Side-chain substitutions in a minibinder directed at the transcriptional repressor FrmR

The site on the transcriptional repressor FrmR posed a problem of mixed chemistry. Its helices and loops presented aliphatic and aromatic side chains alongside hydroxyl groups, a histidine and several charges, so a binder had to cover nonpolar surface while accommodating polar groups close by. Variants of a 92-residue minibinder were compared at this site. All structures and binding effects described here were predicted by a model, and experiments might show something different.

Target sequence: MPSTPEEKKKVLTRVRRIRGQIDALERSLEGDAECRAILQQIAAVRGAANGLMAEVLESHIRETFDRNDCYSREVSQSVDDTIELVRAYLK

Starting binder sequence: MPELSEEDKRFIRKLFELMESFSIAIVAAGLPDKTIEDYGEALYRMAKGRGIPFEHLREAYRERLRIVRERYGEEYAEIFRRLWDVMLGKEE

Structure prediction before any mutation:
């Protein structure tokens, strides 16, 4: 979960961007947009949602390893590696 | 089996909440099977680095699996189980 005002702001900014993309998609569907253009807009929304999911999941990983816990170098590296994997898989 | 501190109990709860979140991501985004291996290994390394006896992890797994199945259904529970299977394989 985003736990700081800054982290929450980042997540909400992504949500608002997705809302704008949905609004644009709605307008295209009300007009004469080609199917290919609609599919491209849908793909953009999906990509933005994946980015949002990655941001939320990264926050969850960081919260799970509370900085009040002692970490070995190996655990700290595993946390960093996991965050990189999340970013890579959910781009 | 030694009793867990409250901090250890909280860590275990958060660990399995994260495993649940990984299951959601894998199913919802259609992520490849390799993510199960990578995320399962990551969860194992986190738990081992904390020094939690594996039997406590097994107890927490069983409890959380029931919740995941009830809340999200069998598809999500299957991914959750596969993540656990990766952890179990690393312990052995």
């Amino acid at each position: 979960m985003p736990s700081t005002p800054e982290e929450k702001k980042k997540v909400l900014t992504r949500v608002r961007r997705i809302r704008g993309q949905i609004d644009a998609l709605e307008r295209s569907l009300e007009g004469d947009a080609e199917c290919r253009a609609i599919l491209q807009q849908i793909a953009a929304v999906r990509g933005a949602a994946n980015g949002l999911m990655a941001e939320v999941l990264e926050s969850h990983i960081r919260e799970t390893f509370d900085r009040n816990d002692c970490y070995s170098r190996e655990v700290s590296q595993s946390v960093d590696d996991t965050i990189e994997l999340v970013r890579a898989y959910l781009k | 089996m030694p009793e867990l501190s409250e901090e250890d109990k909280r860590f275990i709860r958060k660990l399995f909440e994260l495993m649940e979140s990984f299951s959601i991501a894998i199913v919802a985004a259609g992520l490849p099977d390799k993510t199960i291996e990578d995320y399962g290994e990551a969860l194992y390394r986190m738990a081992k680095g904390r020094g939690i006896p594996f039997e406590h992890l097994r107890e927490a797994y069983r409890e959380r699996l029931r919740i995941v199945r009830e809340r999200y259904g069998e598809e999500y529970a299957e991914i959750f189980r596969r993540l656990w299977d990766v952890m179990l394989g690393k312990e052995e």

In the starting complex, the binder met the target with two helices and the loop between them. From helix 1, binder F11 lay against target F65, K14 against target T64, L18 against target H60 and I61, and F22 against target L57 and T82, while S21 was hydrogen-bonded to target H60. Binder L31 and P32 in the loop and T35 and D38 in helix 2 gathered around target Y89. Further along helix 2, binder Y39 covered target L85 and V86, R45 formed a salt bridge with target D81, and M46 met target F65, V79 and T82. Each round made a substitution in the parent sequence, meaning the best design up to that point, and was judged against it.

Round 1 introduced L18E in helix 1, which was predicted to weaken binding. The leucine had rested against target H60 and I61, whereas the glutamate could not be placed reliably. A likely explanation was the cost of bringing a charged group into a position that had supplied nonpolar packing. The parent sequence kept L18.

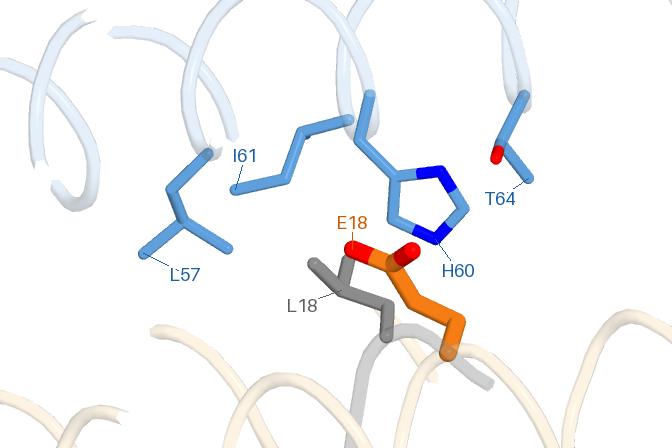
Binder L18E with target L57, H60, I61 and T64; in the close-ups, the old side chain is gray, the new one orange and the target residues blue. In every panel, a dashed line is a polar contact in that particular model; the text counts only contacts that most of the models share.

In round 2, R45S in helix 2 left the modelled interaction about as strong as before. The arginine had lain against target S78 and paired with target D81, while the serine only grazed target V75 and S78. The salt bridge apparently contributed little on balance, as is common for ion pairs that compete with water. The substitution was not carried forward.

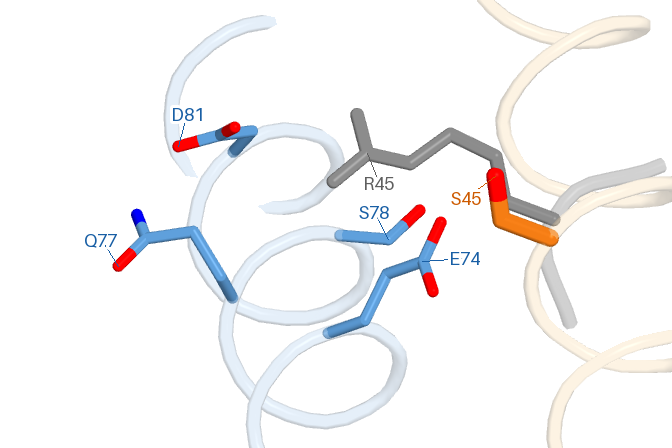
Binder R45S with target E74, Q77, S78 and D81.

With F22R in round 3, the design became less likely to bind, by the model. The phenylalanine on helix 1 had contacted target L57 and T82, and the position of the arginine remained uncertain. A charged guanidinium group was probably a poor substitute for an aromatic ring in these largely nonpolar surroundings. F22 was retained.

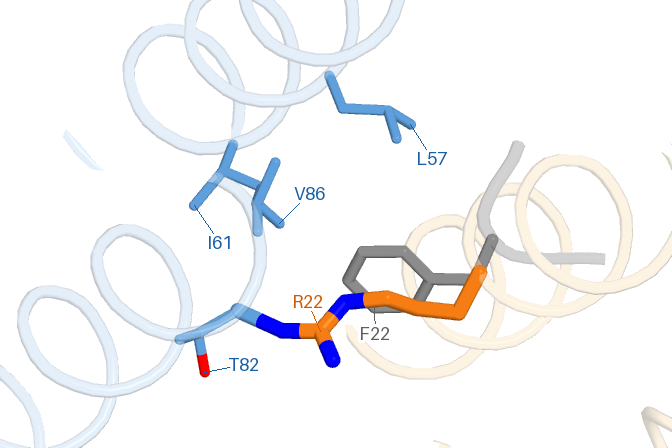
Binder F22R among target L57, I61, T82 and V86.

Round 4 tested T35A, and the modelled interaction got stronger. Both residues, early in helix 2, sat against target Y89, so no change of partner explained the gain. Alanine favors helices more than the β-branched threonine does, and its small methyl group may also have fitted more easily beside the ring. This variant became the parent sequence.

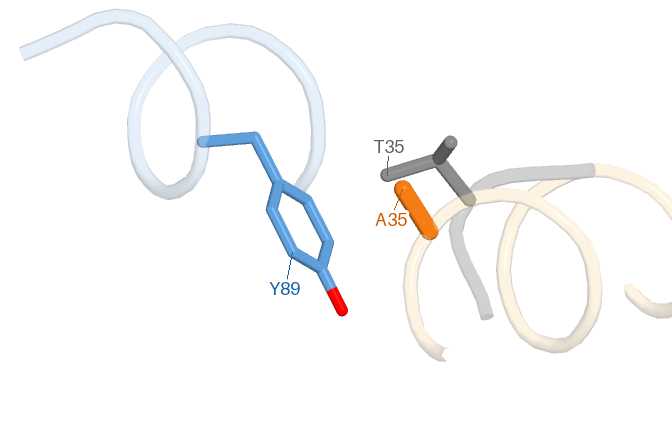
Binder T35A beside target Y89.

A35I, at the same position in round 5, was predicted to weaken binding. The isoleucine still met target Y89, but binder L31 in the loop lost its contact with that residue. This suggested that a larger, β-branched side chain disturbed the fit around the tyrosine, despite being more hydrophobic. A35 stayed in place.

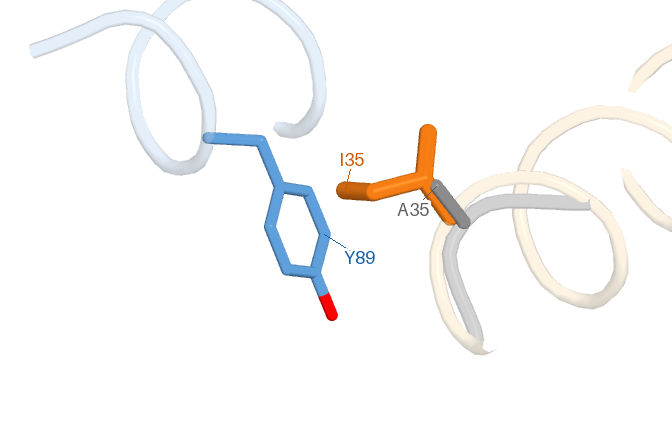
Binder A35I beside target Y89.

The modelled interaction got weaker with D38Y in round 6. The aspartate on helix 2 had touched target L85 and Y89 and formed a hydrogen bond to the latter. No dependable placement emerged for the new tyrosine, whose ring may have been too bulky to reproduce that arrangement. The parent sequence was unchanged.

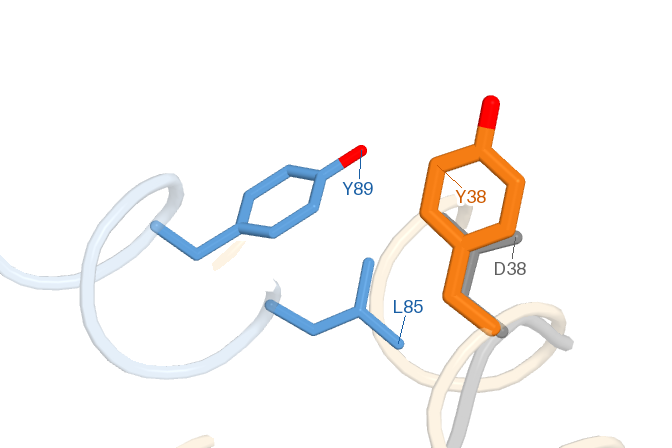
Binder D38Y with target L85 and Y89.

Round 7 made S21L in helix 1, which was predicted to strengthen binding greatly. The serine's hydrogen bond to target H60 gave way to leucine packing against both target L57 and H60. Elsewhere, binder Y39 gained a hydrogen bond to the backbone of target L85. Covering nonpolar surface with a good helix-forming residue was plausibly worth much more than the serine's polar contact. L21 joined A35 in the parent sequence.

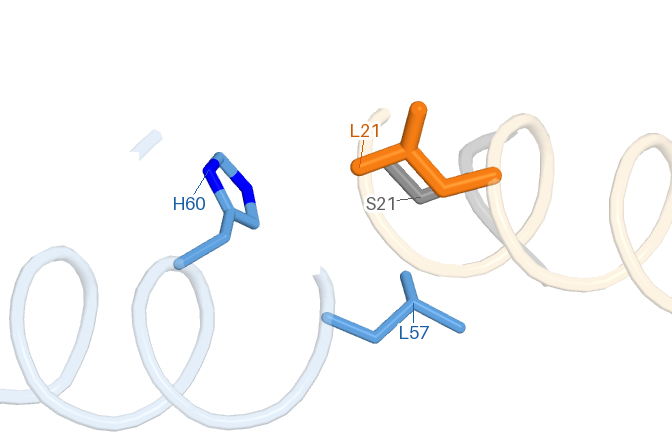
Binder S21L with target L57 and H60.

In round 8, K34W in helix 2 made the design less likely to bind, by the model. The lysine had only brushed target Y89, and the tryptophan made fuller contact with it. The contacts therefore did not account for the decline, although placing a large aromatic group at the edge of the interface may have carried a cost of its own. K34 was kept.

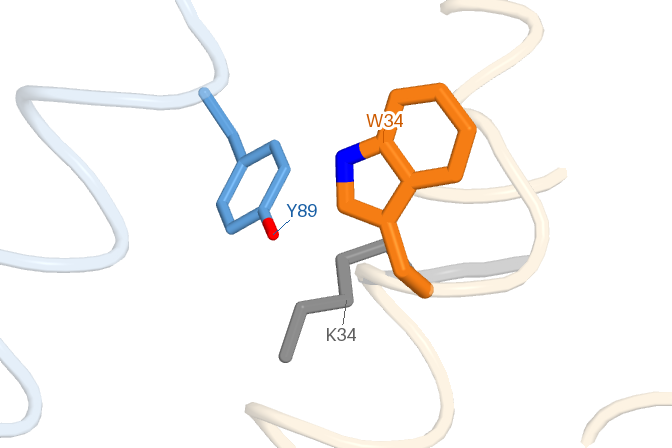
Binder K34W next to target Y89.

F11W in round 9 had little effect on predicted binding. Like the phenylalanine, the tryptophan on helix 1 lay against target F65 and Y71, and it added a hydrogen bond to Y71. Binder F22 also gained contact with target I61, and binder A42 with target T82, but binder K14 lost a hydrogen bond to the backbone of target T64. Either aromatic residue seemed to serve, and the parent sequence retained F11.

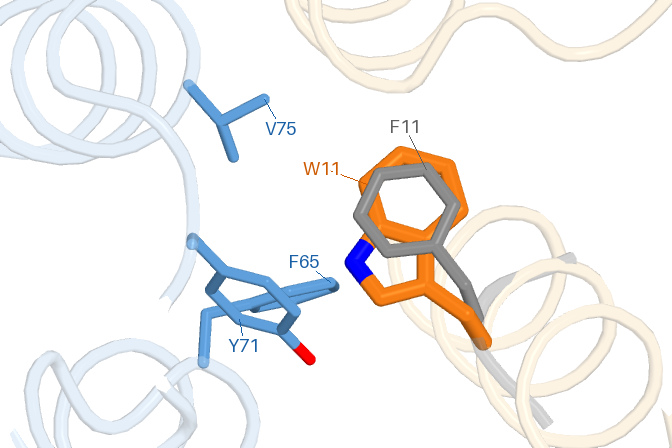
Binder F11W with target F65, Y71 and V75.

Round 10 tested K34S, and the modelled interaction stayed about the same. In place of the lysine's marginal contact, the serine formed hydrogen bonds to target Y89 through both its side chain and its backbone. The backbone of binder A35 also bonded to that tyrosine, while binder F11 lost contact with target Y71. The new bonds may have done little more than replace bonds to water, and the serine was not adopted.

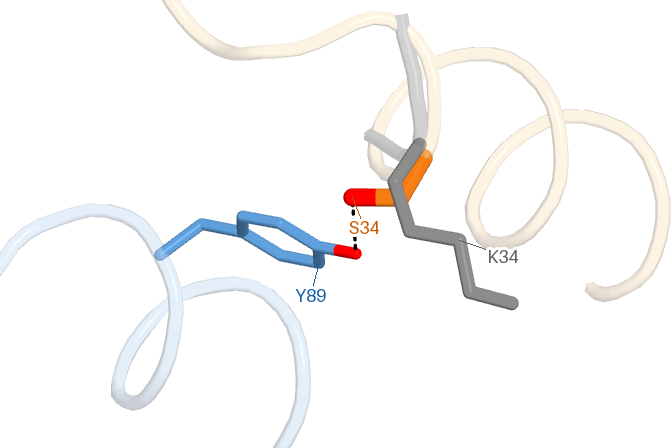
Binder K34S next to target Y89.

After K14Q in round 11, the design was about as likely to bind as its parent sequence, by the model. The glutamine on helix 1 preserved contact with target T64 and F65 but lacked the lysine's salt bridge to target D69 and its hydrogen bond to the T64 backbone. Those polar interactions thus appeared dispensable. K14 remained.

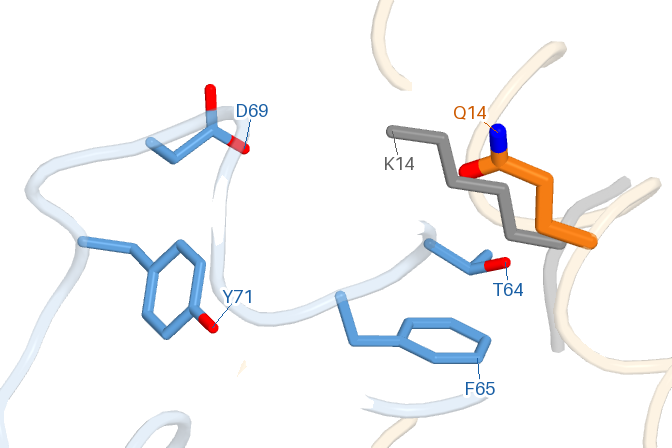
Binder K14Q with target T64, F65, D69 and Y71.

Round 12 placed A28K near the end of helix 1, and this was predicted to weaken binding. Both side chains made only glancing contact with target M53, leaving the result without a clear structural cause. A long, charged residue may simply have been unfavorable beside the methionine. The alanine was retained.

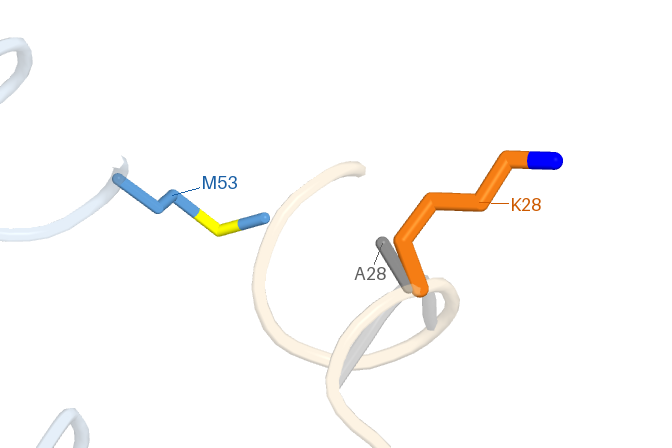
Binder A28K near target M53.

With Y39L in round 13, the modelled interaction got stronger. The tyrosine on helix 2 had reached target L85, V86 and Y89 and was hydrogen-bonded to the L85 backbone, whereas the leucine contacted only L85. The gain was not evident from these contacts; leucine may have fitted with less strain or supported the helix better. L39 was carried forward with L21 and A35.

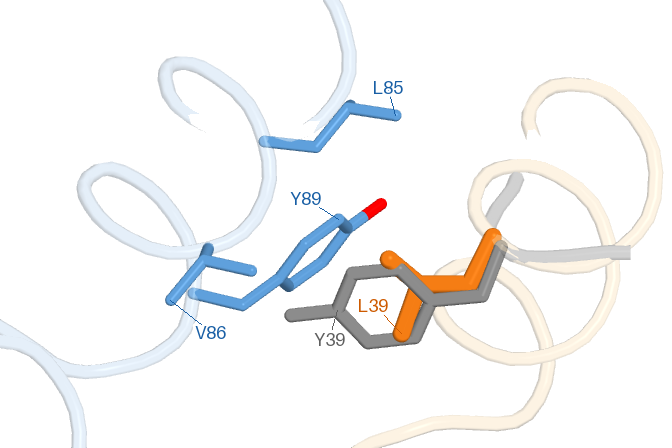
Binder Y39L with target L85, V86 and Y89.

D38E in round 14 was predicted to leave binding essentially unchanged. The glutamate reproduced the aspartate's contacts with target L85 and Y89, including the hydrogen bond to the tyrosine. An extra methylene group seemed acceptable when the carboxylate was preserved. The parent sequence kept D38.

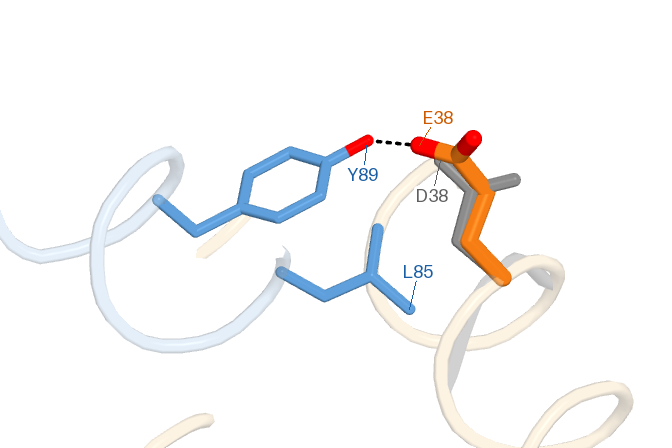
Binder D38E with target L85 and Y89.

Round 15 introduced M46Y in helix 2, and the design was less likely to bind, by the model. The tyrosine kept the methionine's contacts with target F65 and S78, reached target V79 and formed a hydrogen bond to target T82. Binder F22 and A42 gained contacts with target I61 and T82, respectively, and binder R50 paired with target D69. However, binder F11 separated from target Y71 and V75, and binder K14 lost its hydrogen bond to target Y71. The rigid ring may have disrupted neighboring packing that the flexible methionine allowed, and M46 stayed.

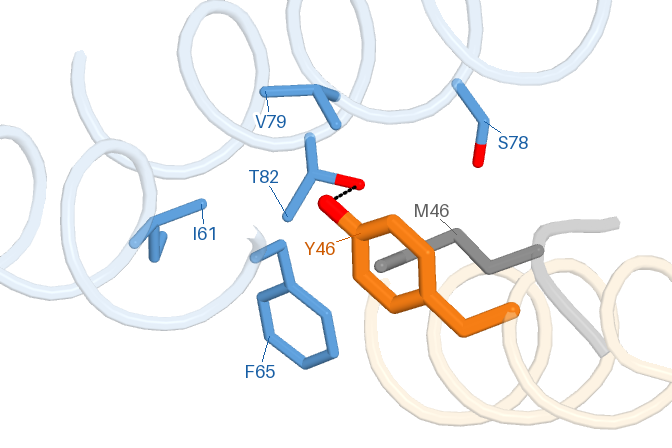
Binder M46Y among target I61, F65, S78, V79 and T82.

In round 16, D38P made the modelled interaction much weaker. The proline remained against target L85 and Y89, but the hydrogen bond to Y89 was gone. New contacts of binder A29, K34 and M46 with target M53, Y89 and V79, respectively, did not compensate. Because proline lacks a backbone amide hydrogen, it probably strained helix 2 as well as removing the carboxylate. The substitution was discarded.

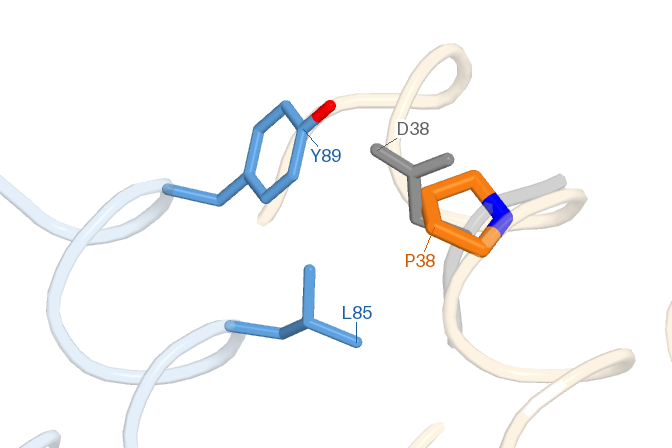
Binder D38P with target L85 and Y89.

Round 17 applied A35I to the parent sequence that now carried L21 and L39, and it was again predicted to weaken binding. Contact with target Y89 persisted, and binder M46 gained target V79 and T82 as neighbors. In helix 1, however, K14 lost its hydrogen bond to target Y71, L21 its contact with target L57, and F22 its contact with target V86. The added bulk may have shifted how the whole binder was seated. A35 was kept.

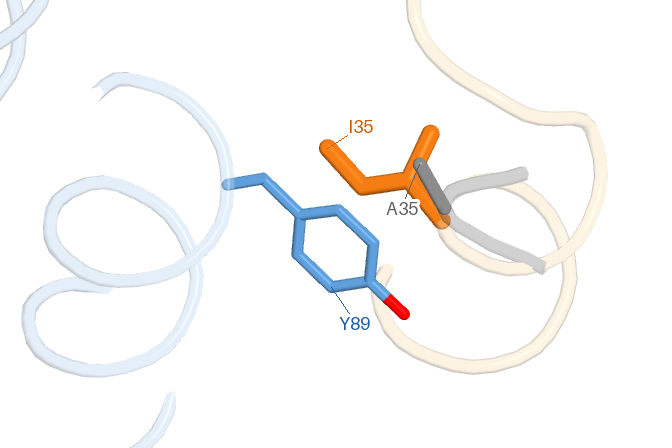
Binder A35I shown with target Y89.

R50M in round 18 made no appreciable difference to predicted binding. The arginine, late in helix 2, had scarcely reached target Y71 and V75, while the methionine settled against both. That gain was perhaps offset as binder F11 lost contact with target V75 and binder K14 lost its hydrogen bond to target Y71. The parent sequence retained R50.

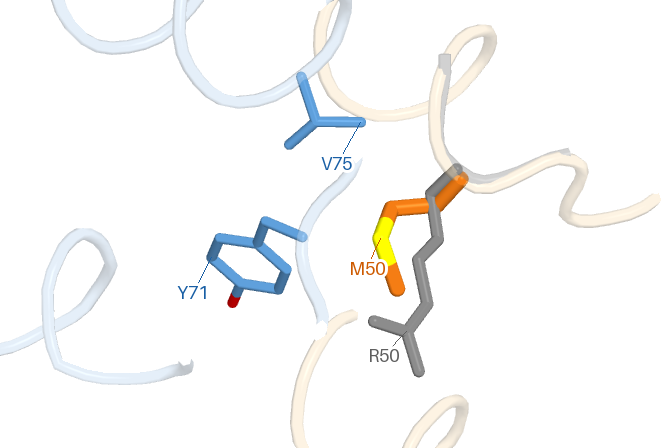
Binder R50M with target Y71 and V75.

Round 19 restored the starting residue with A35T, and the modelled interaction got weaker. Threonine, like alanine, met target Y89, but binder P32 no longer did, although binder M46 gained contacts with target V79 and T82. The result agreed with the inference that larger, β-branched residues fitted poorly at this position. A35 was retained.

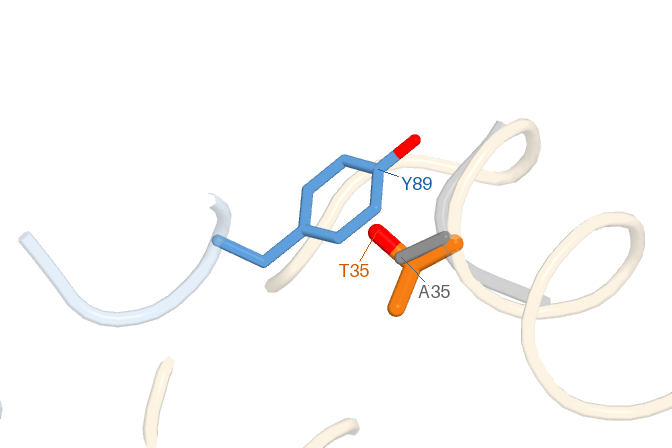
Binder A35T beside target Y89.

The best design overall was the variant from round 13, which combined S21L, T35A and Y39L. It was predicted to bind far more strongly than the starting design, and its interface was modelled with confidence.

Final binder sequence: MPELSEEDKRFIRKLFELMELFSIAIVAAGLPDKAIEDLGEALYRMAKGRGIPFEHLREAYRERLRIVRERYGEEYAEIFRRLWDVMLGKEE

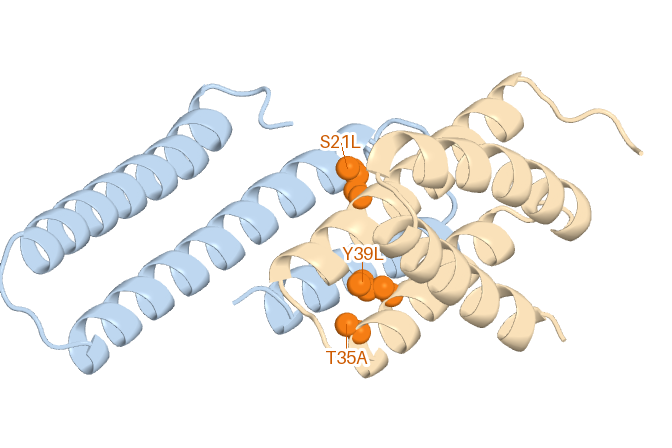
The whole final complex, with the target in pale blue, the binder in pale orange and the side chains changed by S21L, T35A and Y39L as orange spheres.

Taken together, the predictions favored a nonpolar face on binder helix 1. This comprised an aromatic residue at position 11 against target F65 and Y71, leucine at 18 against target I61 and F65, leucine at 21 against target L57 and H60, and phenylalanine at 22 against target T82 and V86. Around target Y89, which binder L31 and P32 also contacted, they favored a small alanine at binder position 35 and a hydrogen-bonding carboxylate, either aspartate or glutamate, at 38. Further along helix 2, leucine at 39 against target L85 and methionine at 46 against target F65 and S78 were each preferred to tyrosine.

The predictions disfavored the charged residues tried at binder positions 18, 22 and 28, β-branched residues at 35, tryptophan at 34, and tyrosine or especially proline at 38. The salt bridges from binder positions 14 and 45 could each be lost with little computed effect, and extra hydrogen bonds did not reliably help. What the model favored at this site was nonpolar side chains sized to fit, on well-formed helices, with an acidic partner kept for target Y89.